Q: What surface does this minibinder cover on its target, a pyridoxamine 5'-phosphate oxidase N-terminal domain-containing protein from Treponema?

The target sequence is: MERKLSINDIAAYLDEIGLQYMATIGLDGKPKVRPVQYMILRDDKLWFCTNSEKAMYAELQKSPFIDLCGSRLQKDEITTAWIRFSAEVVFPAESEEIRGIKKAIMQKSKIVRELYNNNQEHPLFKVFYLNNICGSVNNLGHVKGLEERNDFSRPIEFSFKEGEL

The 85-residue starting binder is: HETRSDKLLKQLLKAVESGDQGLREEIKRLMIELMTAAKEEEANASEEDLAAASEFVNHLLVFFHDIAEQFGFSDADLARAINPN

Co-folded model of the target and the binder:
């Protein structure tokens, strides 16, 4: 029986890969790509952060559609662990819940903590999560903590829609 | 006890937050020194601390792209900062 991936499995994969690249639609209508870092999983959502003065923020405000990838060459120097998916970015309204997310992100990352003076109410500090995730992953068992789930025969497809988590 | 990368991060942030384009060369130097220190600390990290050390290196890469955009650094300058010798 084929095993179905959970959002927790995807979060673990993103953590192990360590770095992601996010493609956005530029304000000029052309593709832009930047390194990003997945921060935390909470409430079945993958959370990221950004600064509202960045070009990426303006781009995502105009068009929320992204593609994201991450990859890492394995120890055999031939096999690549990779993940790729499309999604829609959501910037939630400020709330006590969202301030809690910001605090958790600052607890995980000292750069984020220093950038925003350990202040979850910093006006430039924005967090977002991903909706309508659809993609695939390869070499799952080469990721720490997912070793028993590896399927070497083909990439594993996954989809997480709002309300289906 | 503050690590070398912690001290360098604070210095870099102070220079970057000033927005002073006259500090471009100092900012490039600090970026190189900071990435060097961060990668050395990652290389020497215990198994317990390795994930956090690697996360810091990755986030510096993200932050350095932001700095390069703000200060108009070339791709070559950014590459040197991300991959210091």
């Amino acid at each position: 029986m084929e095993r179905k991936l959970s959002i927790n499995d995807i979060a673990a994969y993103l953590d192990e890969i360590g770095l992601q690249y996010m493609a956005t639609i530029g304000l000029d209508g052309k593709p832009k790509v930047r390194p990003v870092q997945y921060m935390i999983l909470r409430d079945d959502k993958l959370w990221f952060c950004t600064n509202s003065e960045k070009a990426m923020y303006a781009e995502l405000q105009k068009s929320p559609f992204i593609d994201l990838c991450g990859s890492r060459l394995q120890k055999d120097e031939i096999t690549t662990a990779w993940i790729r998916f499309s999604a829609e970015v959501v910037f939630p309204a400020e709330s006590e819940e969202i301030r809690g997310i910001k605090k958790a992100i600052m607890q995980k990352s000292k750069i984020v903590r220093e950038l925003y003076n350990n202040n979850q109410e910093h006006p430039l500090f924005k967090v977002f999560y991903l909706n309508n995730i659809c993609g695939s992953v390869n070499n799952l068992g080469h990721v720490k903590g997912l070793e028993e789930r590896n399927d070497f025969s083909r990439p594993i497809e996954f989809s997480f829609k709002e309300g289906e988590l | 006890h503050e690590t070398r990368s912690d001290k360098l991060l604070k210095q870099l942030l102070k220079a970057v937050e000033s927005g002073d384009q006259g500090l471009r060369e100092e900012i490039k130097r600090l970026m190189i020194e900071l990435m060097t220190a961060a990668k050395e600390e990652e290389a020497n990290a215990s198994e317990e601390d390795l994930a956090a050390a690697s996360e810091f290196v990755n986030h510096l890469l993200v932050f350095f792209h932001d700095i390069a955009e703000q200060f108009g650094f070339s791709d070559a300058d950014l590459a040197r900062a991300i991959n210091p010798n």

A: Binder helices 1 and 3 lie against a mostly helical stretch of the target, Lys108 to Leu115. Helix 3 also covers target residues Pro35 to Gln37 and the loops bearing Leu19 and Lys54. All structures and binding effects here are computed, and none has been tested experimentally.

Q: What does the mutation S5R do in binder helix 1?

A: Predicted binding is unchanged. Serine only grazes target Lys110, as does arginine, though binder Asp6 now rests against that lysine. The starting design stays.

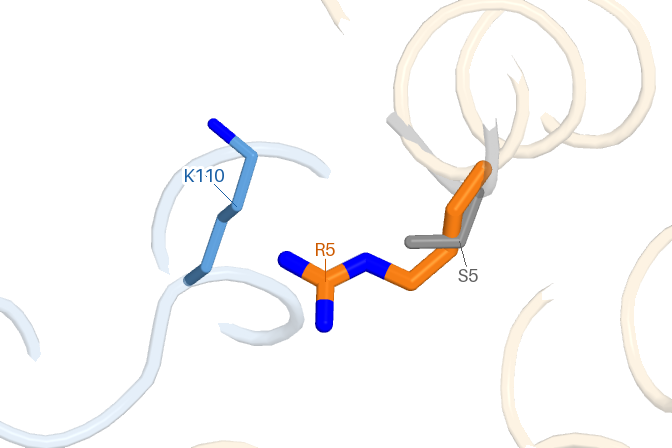
S5R is shown near target Lys110, with the old side chain gray, the new one orange and the target residue blue. In every panel, a dashed line is a polar contact in that particular model; the text follows the consensus of the predictions, so the two can differ.

Q: And E17K, further along that helix?

A: Predicted binding is improved. Glutamate hardly reaches target Leu115, whereas lysine lies against it and hydrogen-bonds to the target's Asn117 and Glu114 backbone. Lysine can donate hydrogen bonds where glutamate cannot, which probably suits this helix end. This candidate becomes the best design so far.

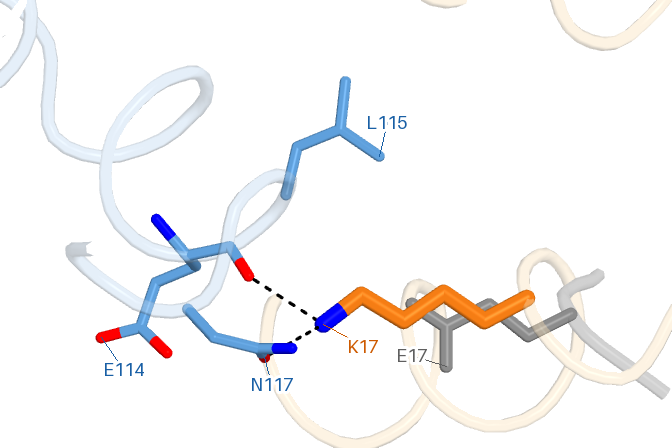
E17K is shown with target Glu114, Leu115 and Asn117.

Q: How does L61V fare in helix 3?

A: It leaves predicted binding about level. Leucine touches target Leu19 and Pro35; the shorter valine keeps only Leu19, while binder Asn58 settles against target Gly18. The binder retains Leu61.

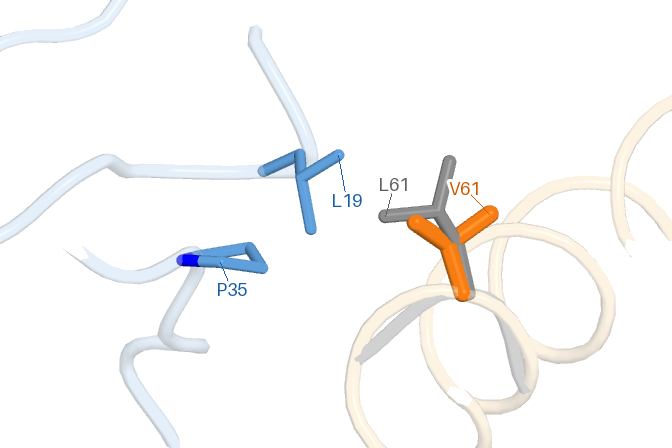
L61V is shown with target Leu19 and Pro35.

Q: What about S5H in helix 1?

A: There is no appreciable predicted change. Histidine forms a hydrogen bond to target Lys110 that serine lacks, but a bond to a flexible lysine may be worth little in competition with water. Serine stays.

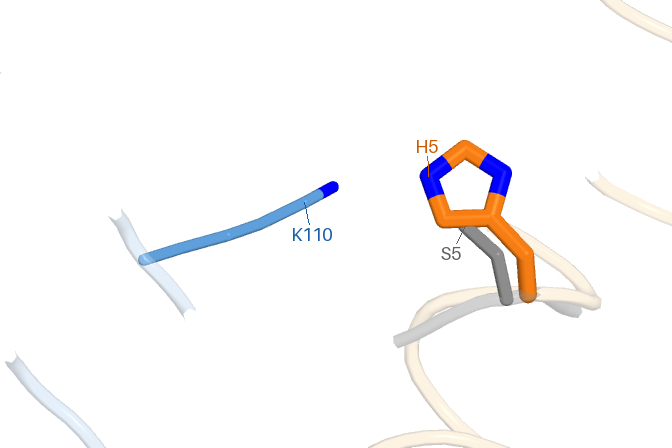
S5H is shown beside target Lys110.

Q: What happens with F56Q in helix 3?

A: Predicted binding holds steady. Phenylalanine rests against target Lys110 and Ile111. Glutamine loses Ile111 but keeps Lys110 and adds a hydrogen bond to it, possibly an even trade. The mutation is not carried forward.

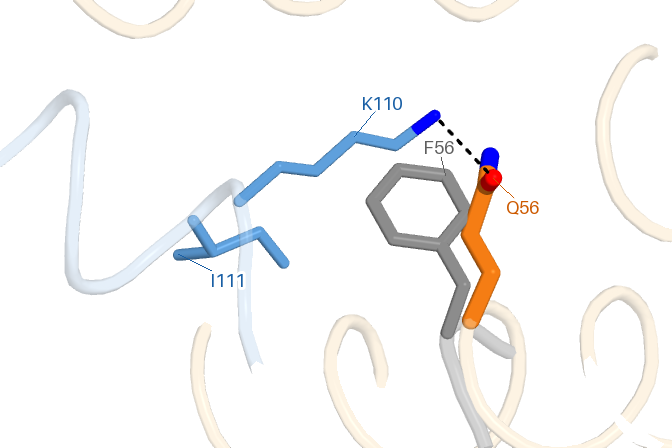
F56Q is shown with target Lys110 and Ile111.

Q: And L60Y, a turn further on?

A: The predicted loss is large, so leucine stays. Both side chains touch target Ile111, but with tyrosine, binder Glu55 loses its packing against target Lys108, and binder Leu61 leaves target Leu19 and Pro35. The bulkier ring may disturb how helix 3 sits.

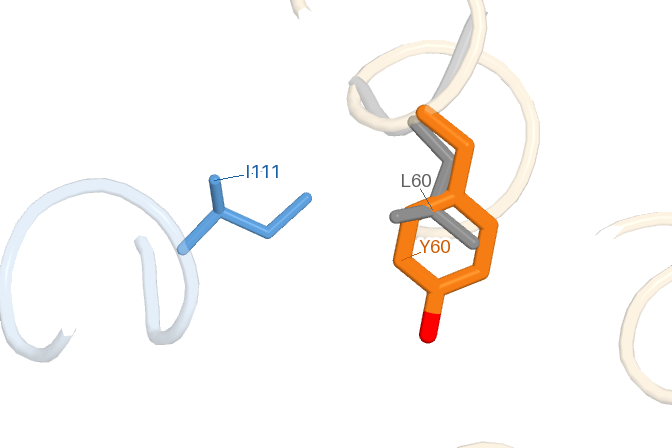
L60Y is shown beside target Ile111.

Q: How does N58Y compare, also in helix 3?

A: Predicted binding is reduced. Asparagine lies against target Leu19, and tyrosine touches both Gly18 and Leu19, so these contacts do not explain the result. The binder keeps Asn58.

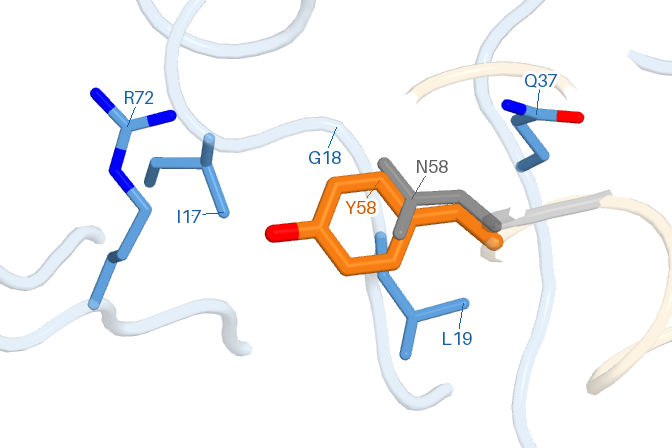
N58Y is shown with target Ile17, Gly18, Leu19, Gln37 and Arg72.

Q: What does L9K do in helix 1?

A: It sharply reduces predicted binding. Leucine sits against target Ile111, while the lysine candidate cannot be placed reliably on the target, leaving its contacts unknown. A charge is plausibly costly at this hydrophobic spot. Leucine stays.

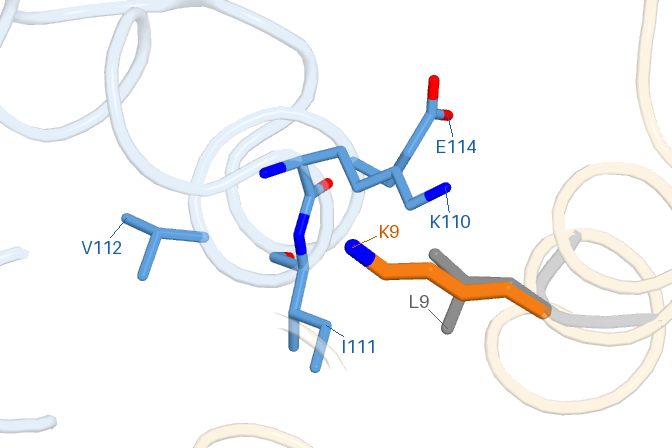
L9K is laid onto the earlier design's pose, with target Lys110, Ile111, Val112 and Glu114.

Q: And L13V, one turn along?

A: This brings a predicted gain. Valine touches target Glu114 and Leu115 just as leucine does, but binder Leu9 now reaches target Glu114, and binder Lys17 adds a hydrogen bond to the target's Leu115 backbone. The smaller side chain may let helix 1 fit more closely. V13 is the valine that joins Lys17 in the best design so far.

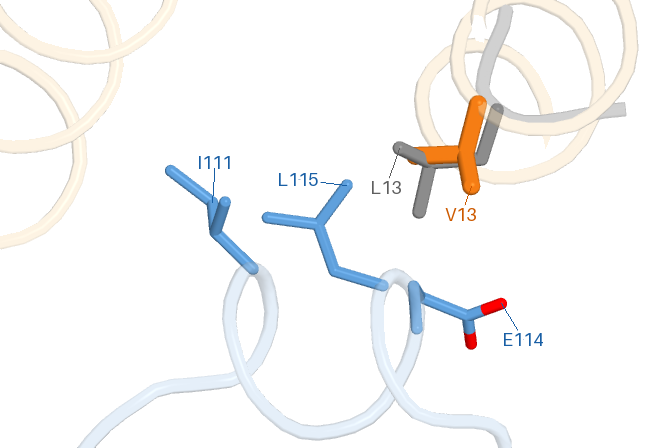
L13V is shown with target Ile111, Glu114 and Leu115.

Q: What about A43E in helix 2?

A: Predicted binding is unchanged. Neither alanine nor glutamate makes lasting contact with the target, and a new backbone hydrogen bond between binder His59 and target Gln37 brings no evident benefit. Alanine stays.

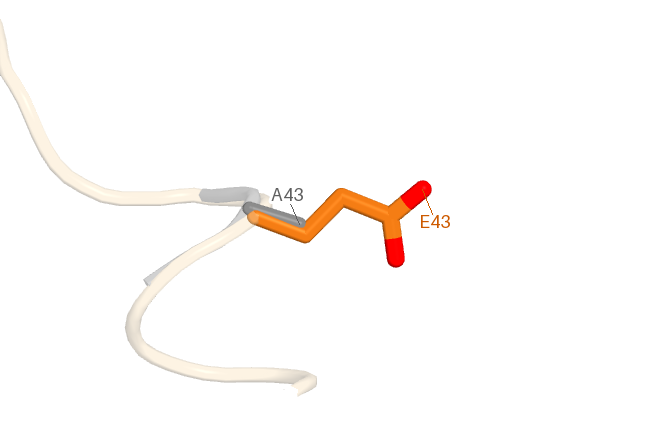
A43E is shown with no target residue close enough to draw.

Q: How does D66W fare in helix 3?

A: There is neither a predicted gain nor a loss. Aspartate forms a salt bridge with target Lys54, whereas tryptophan spreads over target Asn51, Lys54 and Leu115. Broader packing may just offset the missing charge pair. The binder keeps Asp66.

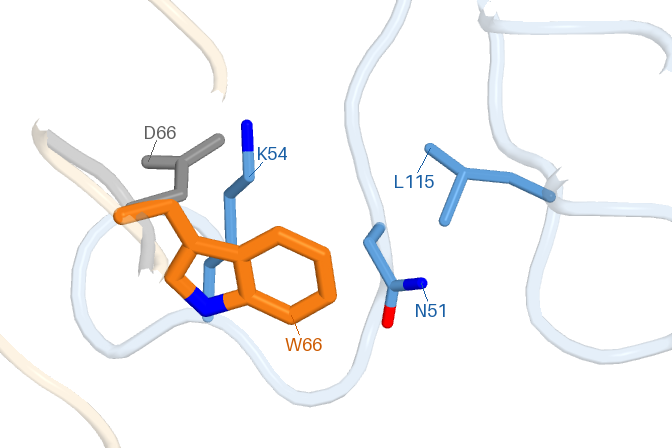
D66W is shown with target Asn51, Lys54 and Leu115.

Q: What does F56N do in that helix?

A: It reduces predicted binding, so phenylalanine stays. Asparagine only brushes target Lys110 and Ile111, both of which the ring covers. Binder Leu61 also loses target Pro35, although binder His59 gains contacts with target Gln37 and Ser109. Since the longer glutamine is tolerated, insufficient reach seems a likelier cause than polarity alone.

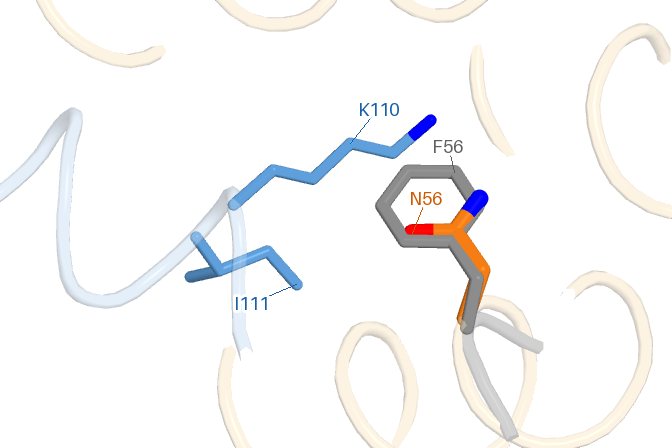
F56N is shown with target Lys110 and Ile111.

Q: What about L60Y now that the binder carries Val13?

A: Predicted binding is again greatly reduced. Tyrosine keeps leucine's contact with target Ile111 and hydrogen-bonds to target Lys110. However, binder Glu55 loses its packing and salt bridge with target Lys108, and binder Phe56 comes off target Ile111. The ring appears to displace its neighbors, and leucine stays.

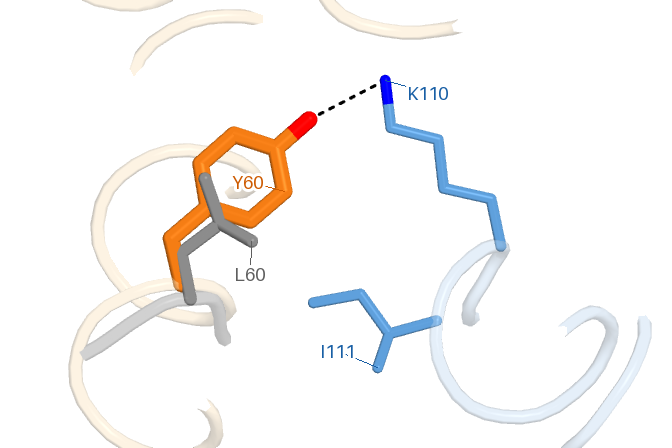
L60Y is shown with target Lys110 and Ile111.

Q: And E55Q in helix 3?

A: Predicted binding stays about the same. Glutamine exchanges glutamate's packing and salt bridge with target Lys108 for hydrogen bonds to target Gln37, while binder His65 picks up target Arg34. The charge pair thus seems replaceable, but this mutation is not kept.

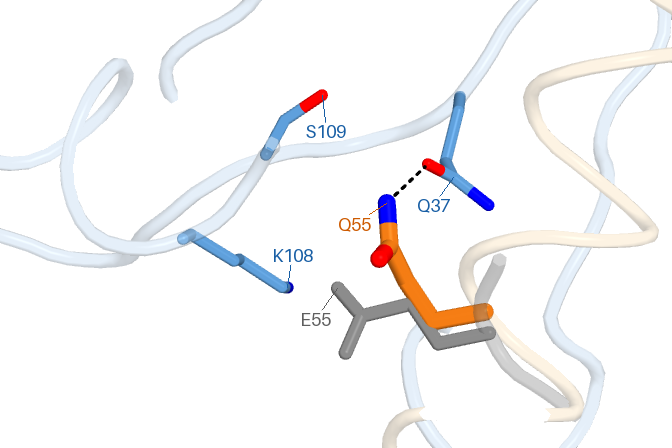
E55Q is shown with target Gln37, Lys108 and Ser109.

Q: What does E55F do at the same position?

A: It gives a large predicted gain. The salt bridge to target Lys108 goes, but the ring lies across target Gln37, Met39, Lys108 and Ser109, and binder His59 also reaches target Met39. This patch seems to reward broad nonpolar coverage over polar pairing. Phe55 joins Val13 and Lys17 in the best design so far.

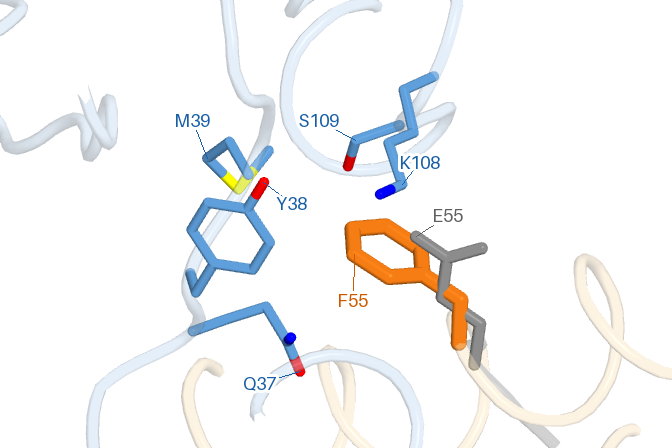
E55F is shown with target Gln37, Tyr38, Met39, Lys108 and Ser109.

Q: How about H59E, a turn along helix 3?

A: Predicted binding is essentially unchanged. Like histidine, glutamate touches target Gln37 and Ile111 and hydrogen-bonds to Ser109, which may be why it is tolerated. It loses target Met39 but adds packing with Ser109 and a backbone hydrogen bond with Gln37. Histidine stays.

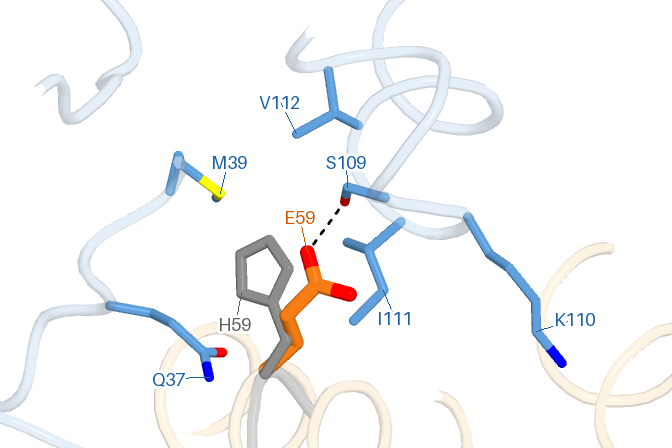
H59E is shown with target residues including Gln37, Met39, Ser109 and Ile111.

Q: And L60P next door?

A: A large predicted loss follows. Proline has no lasting target contact to replace leucine's with Ile111, and the binder shifts. Its Phe55 leaves target Gln37, Met39 and Lys108 for Ile111, while its Val57 meets target Gln37 and Lys108. Proline lacks the backbone hydrogen that helices use for bonding, so it probably distorts helix 3. Leucine is retained.

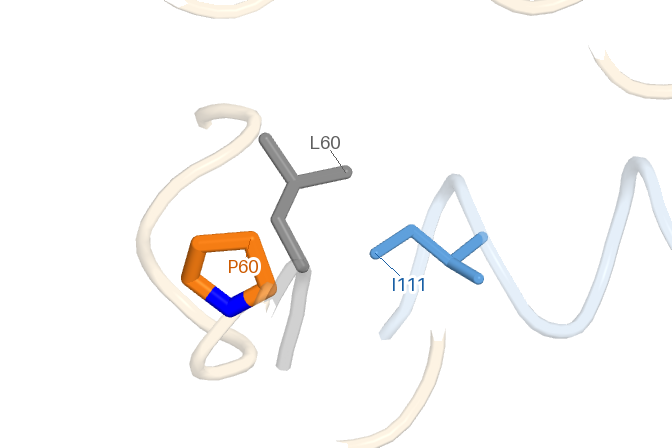
L60P is shown beside target Ile111.

Q: What does L60Y do with binder Phe55 present?

A: Predicted binding is reduced. Tyrosine, like leucine, touches target Ile111, but binder Phe56 loses that contact, again suggesting crowding. Binder Ser5 gains a hydrogen bond to target Lys110 and binder Asn58 touches target Leu19, apparently without compensating. Leucine stays.

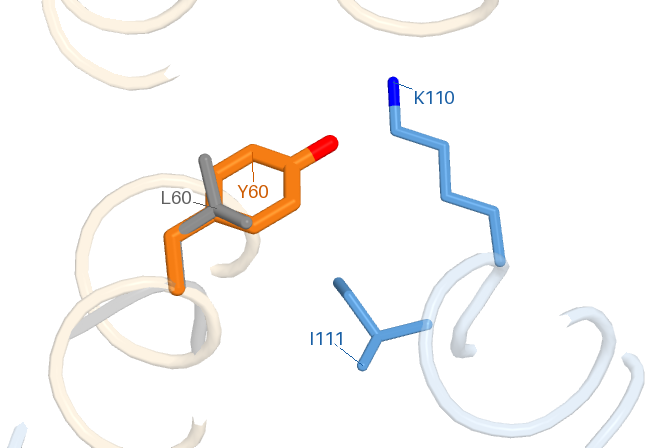
L60Y is shown with target Lys110 and Ile111.

Q: Which candidate ranks highest overall?

A: The one combining E17K, L13V and E55F. Its predicted binding is greatly improved over the start, and its interface is modeled with confidence.

Its sequence is: HETRSDKLLKQLVKAVKSGDQGLREEIKRLMIELMTAAKEEEANASEEDLAAASFFVNHLLVFFHDIAEQFGFSDADLARAINPN

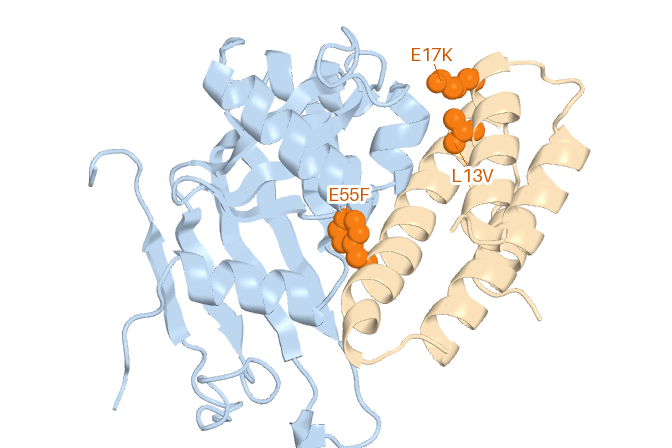
The whole final complex is shown with the target pale blue, the binder pale orange and the side chains that differ from the start as orange spheres.

Q: What does this target want from a binder?

A: The predictions favor a closely fitted hydrophobic center, with binder Leu9, Phe56, Leu60 and Phe63 around target Ile111, and an aromatic ring at binder position 55 spanning target Gln37, Met39, Lys108 and Ser109. On helix 1, they favor compact valine at 13 and lysine at 17 to donate hydrogen bonds to the end of the target helix. Binder Leu61, Val62 and His65 cover target Pro35, and binder Asp6 pairs with target Lys110, though of these only position 61 is varied.

Binder positions 5, 43, 59, 61 and 66 tolerate the mutations tried without a predicted gain. The predictions argue against lysine at binder position 9, a short polar side chain at 56, tyrosine at 58, and either a bulky tyrosine or a helix-breaking proline at 60.